# Shaping an antibody against ribosome-binding factor A

The target is ribosome-binding factor A from Granulibacter bethesdensis: MSSRPPSSSGPAGIPKGAPSQRQLRVAEEIRHVLAGVFARQEFRDPELATTTFTINEVRISPDLKHATVFISRLGSSEIEPLLPNLKRVATYLRGEVAKVMRLRYAPELHFQPDSALEYAMHVDSLLRRPEVKRDLDE

The starting antibody Fv, with each chain numbered sequentially: VH: QVQLVQSGAEVKKPGASVKVSCKASGYNFFFSIINWMRQAPGQGLEWMGWISPFYGATTYADKFQGRVTFTLDTSISTAYMELSRLRSDDTAVYYCARSDILSLHFAYWGQGTLVTVSS VL: DVVMTQSPLSLPVTLGQPASISCRSSQSLLSKYGLTFLHWYLQKPGQSPQLLIYLVSKRASGVPDRFSGSGSGTDFTLKISRVEAEDVGVYYCMQSVELPFTFGQGTKLEIK

The predicted pose of the binder on its target:
Amino acid sequence: MSSRPPSSSGPAGIPKGAPSQRQLRVAEEIRHVLAGVFARQEFRDPELATTTFTINEVRISPDLKHATVFISRLGSSEIEPLLPNLKRVATYLRGEVAKVMRLRYAPELHFQPDSALEYAMHVDSLLRRPEVKRDLDE
Amino acid sequence: QVQLVQSGAEVKKPGASVKVSCKASGYNFFFSIINWMRQAPGQGLEWMGWISPFYGATTYADKFQGRVTFTLDTSISTAYMELSRLRSDDTAVYYCARSDILSLHFAYWGQGTLVTVSS
Amino acid sequence: DVVMTQSPLSLPVTLGQPASISCRSSQSLLSKYGLTFLHWYLQKPGQSPQLLIYLVSKRASGVPDRFSGSGSGTDFTLKISRVEAEDVGVYYCMQSVELPFTFGQGTKLEIK
């Protein structure tokens, strides 16, 4: 049990600012929906249609309006050249998310390489550091 | 193009507070971490802490804990740093710097705000 | 706190000659996630710092290839293959492996 006072708030993996249960459920549901959409490979864009993607993680803002989607492609090819293609279909993907999740509006989607997840994990670890106790300030 | 524009120089007396603004443009403000640094005259750089709308997180370096507050106004893409109970050794140039939510290096810096604390 | 120690603190260099700046940390800057969080900045006279190198060896956008970074663990080096007049300023290394983020003391590069 943590007795430290709150010093921040945040999305997944951040103590004292840890995401709400709603944020966690919404993020995972978005990941699941997007994984299904990509698995069907029904894109008009030929590069997207012929590529197998993995949706590794989704992180969502506290207001549920913004999501970062960490994505990779099967094989040794880099994902970065496909980020412009993914951006061009973002409106379609938001529609799919909104439809399945019955949201009044879907979050804005920002696709990032899976390699950037190491940065995100490092940020999470920094935000969970134990706070130094200040006995004399009580 | 990414820009961070800070408020102008300030002169304060010991014991007062100062609030420095940092207005961002040229990127989605929500997908950034705003870091605050200071540099006393002729001295090196010192990290004061950070604030992120996306992570919903604010962290202060221990040295400034209890005296500094970071806030945001996302409607105008502006971050604020307020330092209270100013001392003469708080005289410095204060910088904001942006990193995106996925990096911990500072690619974009504000122009700096000189805060002078003198009696 | 992670202590970052630069050497030299003053670096006079002849135009066109190479320069090298050392940065050492009091602990490894390798995160458990496989990245080494060591970055270099240049602060030209009267200006804000600007990013030169991130993650040890990656050049920031617009930085000439005469700048290179290397190192691992606790020992890092910034090299300039041929110093130009616009390279004058104070160079800082910074770690972002642990909070608080910390900078080296700075190395002032001057043309002699």

Every structure here is computed, and each mutation's effect is inferred from the predicted interface rather than measured.

## The heavy-chain loops and CDR-L1

The starting antibody has no reliable placement on the target, so its contacts are unknown. What do heavy-chain Leu104 to Phe, in CDR-H3, and light-chain Tyr33 to Arg, in CDR-L1, do to predicted affinity? They lower it slightly, and the placement stays too uncertain to explain why. Only improvements are carried forward, so the start remains the parent sequence.

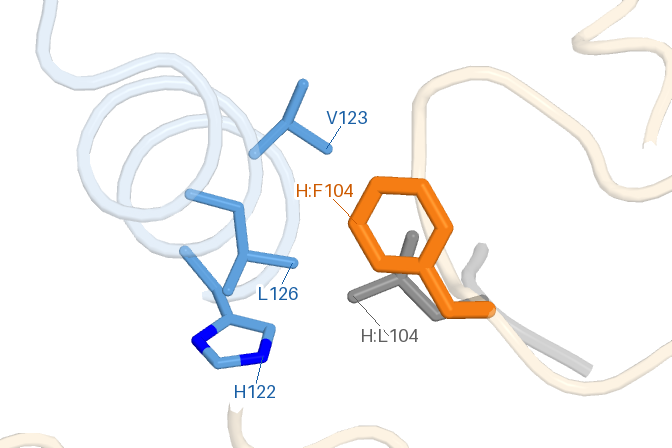
Heavy-chain Leu104 (gray) to Phe (orange), with target His122, Val123 and Leu126 in blue. Throughout, dashed lines are the polar contacts of just the one model drawn; a bond that most other predictions lack is treated as absent in the text.

Is light-chain Tyr33 to Arg favourable when paired instead with heavy-chain Pro53 to Tyr, in CDR-H2? It is predicted to be, and both mutations enter the parent sequence. A defined complex emerges: heavy-chain Tyr53 hydrogen-bonds to target Asp63 and rests against His66, while light-chain Arg33 meets target Glu118 and Met121. Since the arginine did not settle the previous variant, the tyrosine's ring and hydroxyl may help anchor this one.

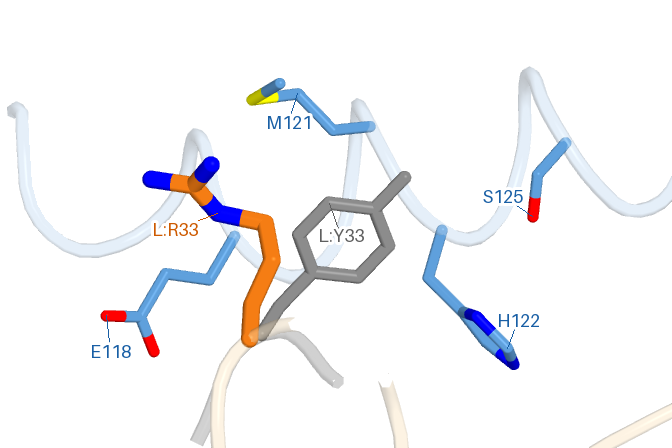
Light-chain Tyr33 to Arg, with target Glu118 and Met121.

Heavy-chain Thr58 has no lasting contact, unlike Tyr53. Does Thr58 to Ile, together with Tyr53 to Pro, strengthen predicted binding? No, it stays about the same. Pro53 only grazes target Pro62, but the antibody shifts, Ile58 reaches target Ala12, and heavy-chain Asn28 hydrogen-bonds to target Glu108 and His110. These gains may offset the lost tyrosine.

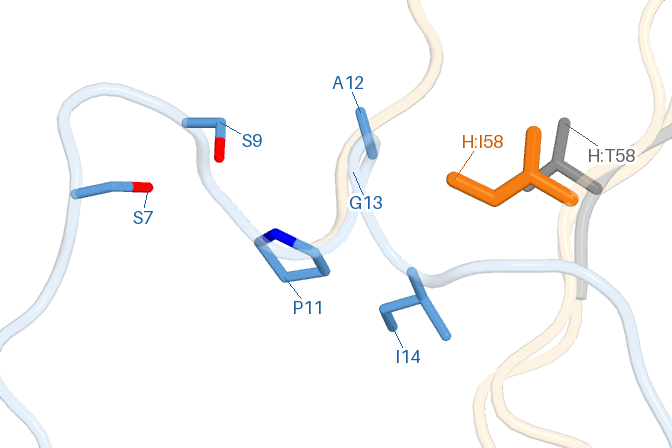
Heavy-chain Thr58 to Ile, with target Ala12 and Ile14.

Light-chain Phe37 lies against target Tyr119 and His122. Does a variant with Phe37 to Val and heavy-chain Thr58 to Ala retain, exceed or fall short of the parent sequence's modelled binding? It retains it. Both smaller side chains merely brush the target, and the antibody moves. New hydrogen bonds from heavy-chain Asn28 may again compensate.

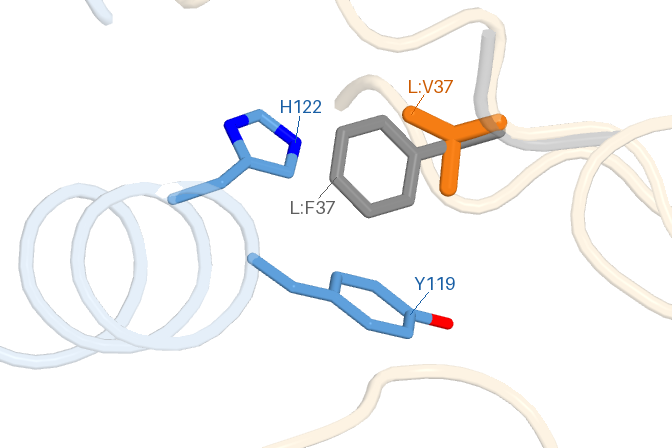
Light-chain Phe37 to Val, with target Tyr119 and His122, the parent overlaid on the new pose.

Heavy-chain Phe54 covers target Arg59, Ile60 and Ser61, while heavy-chain Gly56 skims target Lys16 and Pro62. Will Phe54 to Tyr with Gly56 to Asn bind worse? No, about equally in the prediction. Tyr54 keeps the same three partners, probably because the ring is preserved, and Asn56 finds no stable partner.

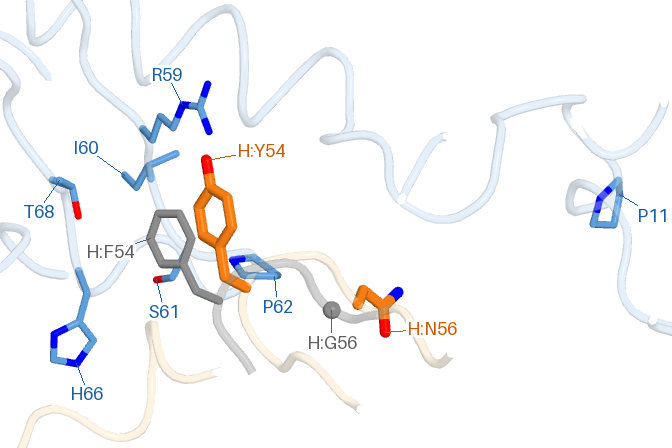
Heavy-chain Phe54 to Tyr and Gly56 to Asn, with target Arg59 through Pro62.

The next step combines heavy-chain Thr58 to Ile, light-chain Phe37 to Leu and heavy-chain Leu102 to Lys, replacing a leucine that touches target Gln112 and Ala116. What happens to predicted affinity? It rises, and all three are kept. Lys102 and Leu37 preserve their predecessors' contacts, while a shift brings heavy-chain Ile58 and Ile51 onto target Ile14. This hydrophobic cluster could explain the gain, though no mutation is tested alone.

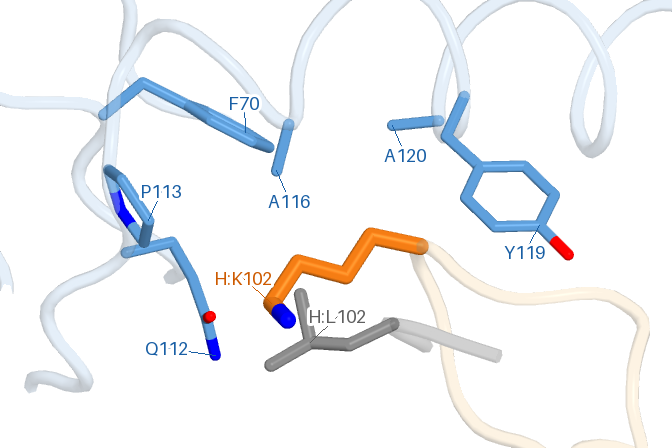
Heavy-chain Leu102 to Lys, with target Gln112 and Ala116.

Light-chain Leu37 and Leu99 sit along a target helix, the first on Tyr119 and His122, the second on Leu126. Are Leu37 to Met and Leu99 to Met favourable or unfavourable? The pair is predicted to be strongly unfavourable, and the antibody loses its defined placement. Flexible methionine may fit the helix less snugly at one or both sites.

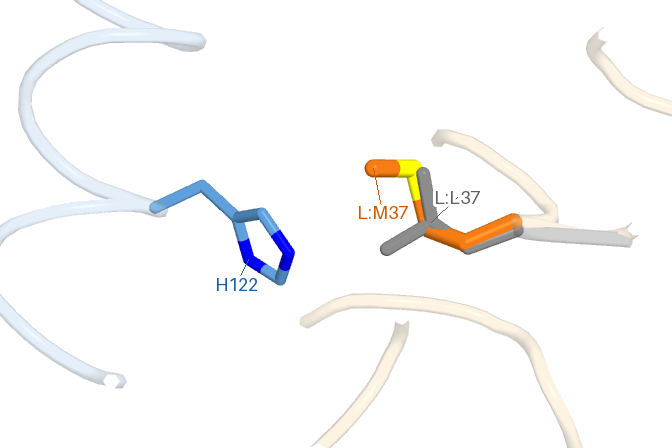
Light-chain Leu37 to Met, with target His122, the parent overlaid on the new pose.

## Around heavy-chain position 56

Heavy-chain Gly56 lightly touches target Ile14, Pro15 and Pro62, and heavy-chain Lys102 lies on target Gln112 and Ala116. Do Gly56 to Glu and Lys102 to Ser strengthen computed binding? No, it holds steady. Glu56 hydrogen-bonds to the backbone of target Lys16, and Ser102 to target Gln112. Heavy-chain Tyr53 loses its bond to target Asp63, however, so gains and losses may cancel.

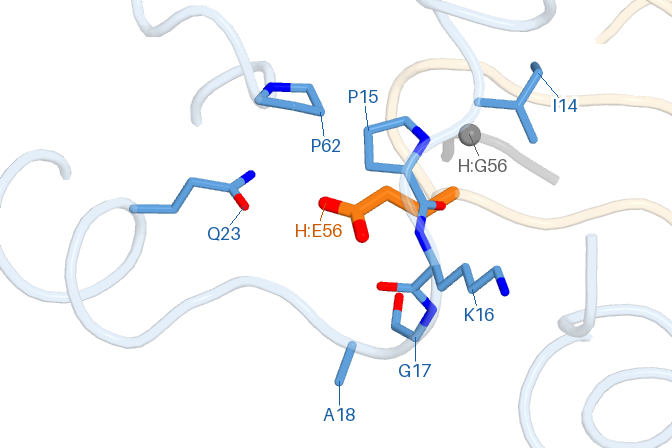
Heavy-chain Gly56 to Glu, with target Pro15, Lys16 and Pro62.

Heavy-chain Thr59 just reaches target Leu127. Does Thr59 to Trp, with heavy-chain Gly56 to Ile, match, exceed or fall short of the parent sequence? Its predicted binding falls far short. The antibody shifts, with Ile56 on target Pro5 and Pro62. Trp59 takes up target Ile14, which heavy-chain Ile51 and Ile58 both lose, suggesting that the bulky ring disrupts their cluster.

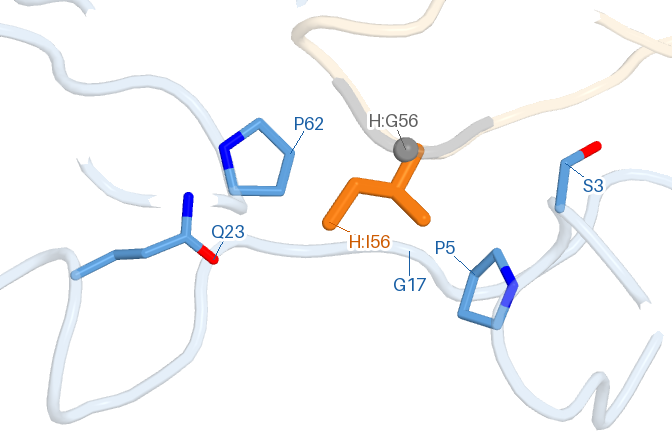
Heavy-chain Gly56 to Ile, with target Pro5 and Pro62, the parent overlaid on the new pose.

Light-chain Glu98, in CDR-L3, grazes target Leu126. Will Glu98 to Met, plus heavy-chain Gly56 to Met and Lys102 to Gly, bind worse? No, predicted binding is similar. Met56 settles against target Pro19 and Pro62 and makes backbone hydrogen bonds, while Gly102 and Met98 hardly engage. Position 56 seems to have room for a long, flexible side chain, without clear benefit.

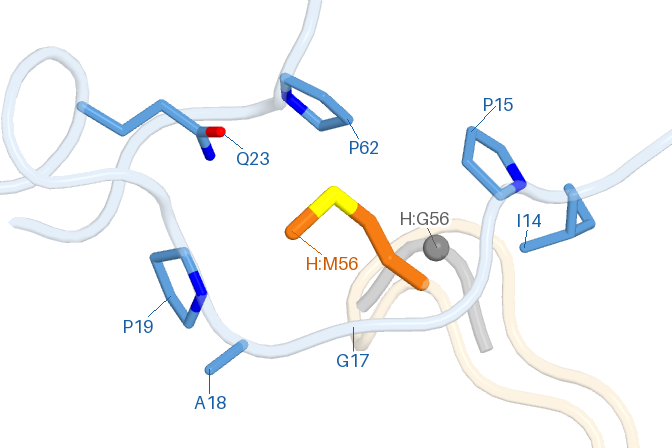
Heavy-chain Gly56 to Met, with target Gly17, Pro19 and Pro62.

## The target's strands and helix

Heavy-chain Tyr53 contacts target Pro15, Asp63 and His66, and heavy-chain Ile101 rests on target Thr68. What do Tyr53 to Val and Ile101 to Asn do to predicted affinity? They lower it sharply, leaving no dependable placement. Valine lacks tyrosine's reach and hydroxyl, and asparagine makes a hydrophobic contact polar, so either could be responsible.

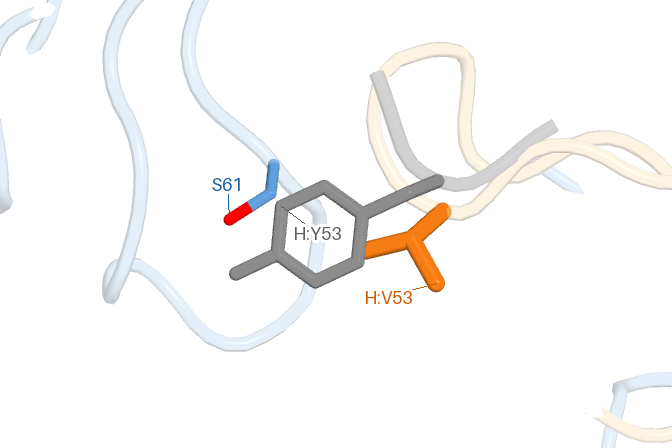
Heavy-chain Tyr53 to Val, with target Ser61, the parent overlaid on the new pose.

Heavy-chain Ser99 has no regular partner, whereas heavy-chain Leu104 spans target Tyr119, His122, Val123 and Leu126. Are Ser99 to Pro and Leu104 to Phe favourable or unfavourable? They are predicted to be strongly favourable, and both are kept. Each presses against target Tyr119, and Phe104 also meets target His122. Proline may stiffen CDR-H3 while phenylalanine pairs with these rings. Leu104 to Phe was also in the slightly unfavourable first step, so context probably matters.

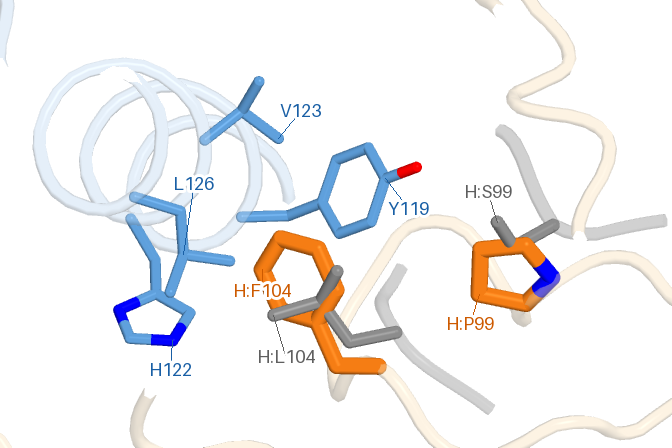
Heavy-chain Leu104 to Phe and Ser99 to Pro, with target Tyr119, His122, Val123 and Leu126.

Heavy-chain Phe31, in CDR-H1, covers target His66, Ala67 and His110, while light-chain Glu98 still skims target Leu126. Do Phe31 to Leu and Glu98 to Asp strengthen modelled binding? Yes, and both join the parent sequence. Leu31 keeps only target His110, and Asp98 brushes target Leu126 and Arg128. These contacts do not explain the gain.

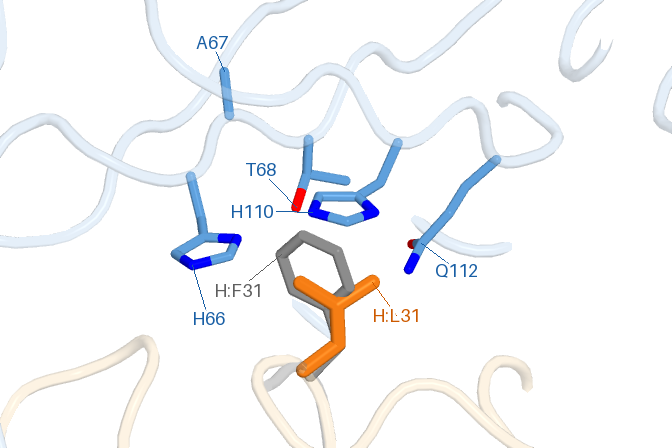
Heavy-chain Phe31 to Leu, with target His66, Ala67 and His110.

Heavy-chain Tyr53 now also touches target Ile14, while heavy-chain Ile101 makes only glancing contacts around target Ala116. Does Tyr53 to Pro with Ile101 to Leu retain, exceed or fall short of the parent sequence's predicted binding? It falls far short. Leu101 remains peripheral, Pro53 holds nothing steadily, and the antibody shifts. Proline was tolerated earlier, so the interface may have grown more dependent on tyrosine as its contacts widened.

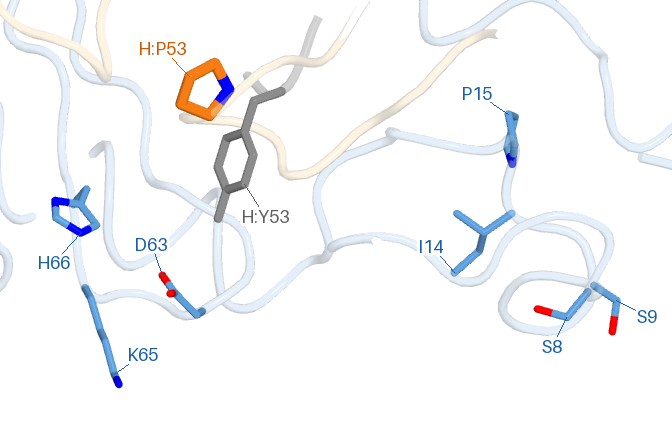
Heavy-chain Tyr53 to Pro, with target Ile14, Pro15, Asp63 and His66.

Heavy-chain Phe30 leans on target His66, and heavy-chain Phe104 on target Tyr119 and His122. Will Phe30 to Leu with Phe104 to Asn bind worse? Yes, according to the prediction. Leu30 keeps its partner. Asn104 hydrogen-bonds to target Tyr119 but gives up His122, and heavy-chain Pro99 loses its packing. The new hydrogen bonds seem a poor substitute for a broad nonpolar surface.

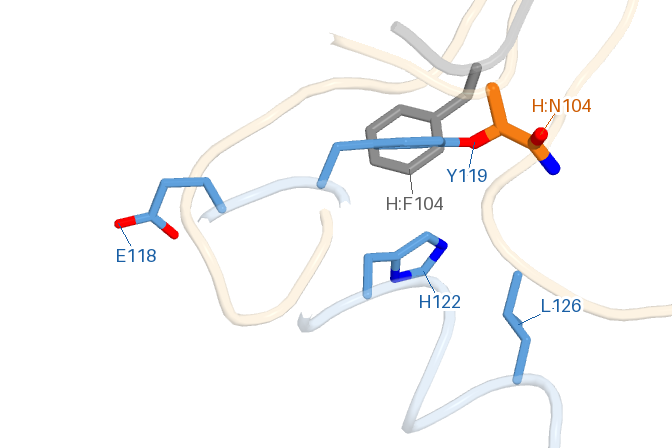
Heavy-chain Phe104 to Asn, with target Tyr119 and His122.

Heavy-chain Lys102 now forms a salt bridge with target Glu80 and lies along Pro113 and Ala116. What do heavy-chain Lys102 to Ser and Phe104 to Trp do to computed affinity? Nothing meaningful. Ser102 loses the bridge, while Trp104 keeps target Tyr119 and His122 and adds Glu118. The bridge may be dispensable, or the larger ring may compensate.

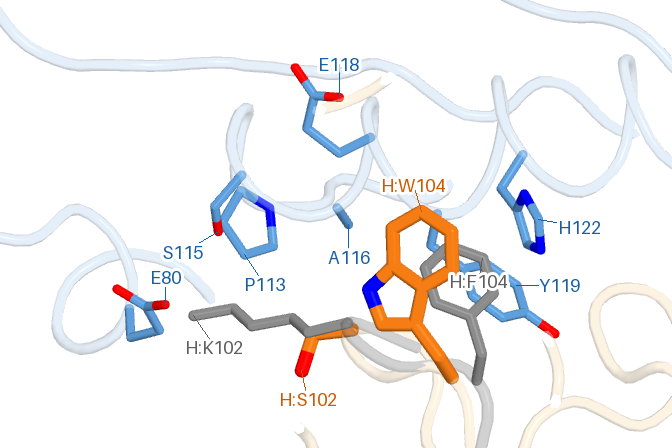
Heavy-chain Phe104 to Trp and Lys102 to Ser, with target Glu80, Glu118, Tyr119 and His122.

Heavy-chain Phe54 stretches across target Arg59 through Ser61 and His66 through Thr68, and light-chain Arg33 makes a salt bridge with target Glu118. Are Phe54 to Leu and Arg33 to Pro favourable or unfavourable? They are predicted to be unfavourable. Leu54 holds only target Ser61, and Pro33 scarcely reaches target Glu118. The missing ring, the missing charge or both could account for the loss.

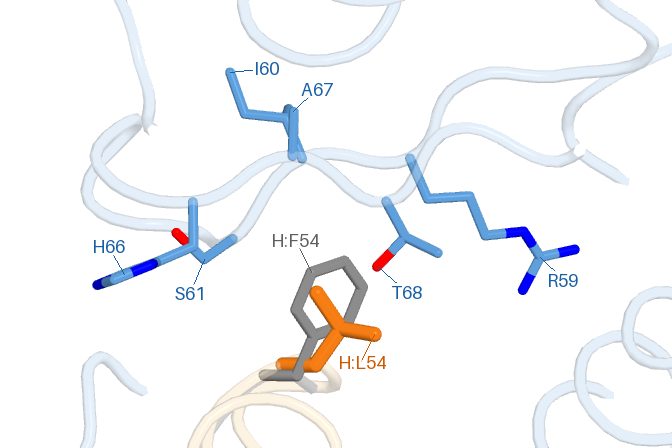
Heavy-chain Phe54 to Leu, with target Arg59, Ser61, His66 and Thr68.

## The whole interface

The best design, predicted to bind far better than the start, is: VH: QVQLVQSGAEVKKPGASVKVSCKASGYNFFLSIINWMRQAPGQGLEWMGWISYFYGAITYADKFQGRVTFTLDTSISTAYMELSRLRSDDTAVYYCARPDIKSFHFAYWGQGTLVTVSS VL: DVVMTQSPLSLPVTLGQPASISCRSSQSLLSKRGLTLLHWYLQKPGQSPQLLIYLVSKRASGVPDRFSGSGSGTDFTLKISRVEAEDVGVYYCMQSVDLPFTFGQGTKLEIK

It carries heavy-chain Leu31, Tyr53, Ile58, Pro99, Lys102 and Phe104 with light-chain Arg33, Leu37 and Asp98, and its interface is modelled with confidence.

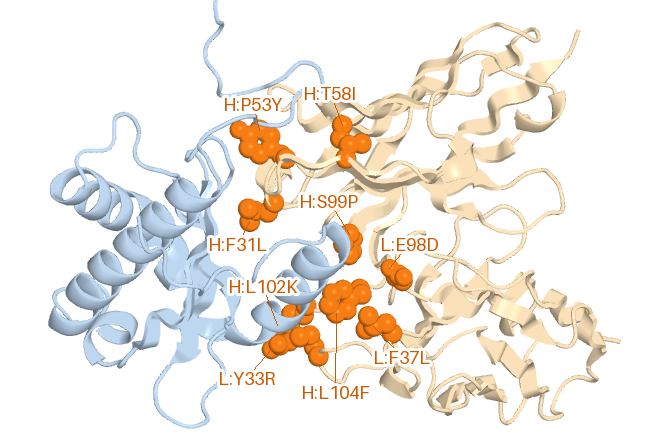
The final complex, with the target pale blue, the antibody pale orange and the mutated side chains as orange spheres.

In CDR-H2, the predictions favour heavy-chain Tyr53 linking target Ile14, Pro15, Asp63 and His66, an aromatic ring at heavy-chain 54 across the target's strands, and hydrophobic heavy-chain residues 51 and 58 around target Ile14. Along the helix, they favour heavy-chain Pro99 with Phe or Trp at 104 against target Tyr119 and His122, light-chain Arg33 beside target Glu118, and leucines at light-chain 37 and 99. Heavy-chain 56 and 102 accept several kinds of side chain.

The predictions argue against shrinking the rings at heavy-chain 53 and 54, making heavy-chain 104 small and polar, combining heavy-chain Ile56 with Trp59, or swapping both light-chain leucines for methionine. Each preference comes from mutations made in combination, and may depend on the surrounding sequence.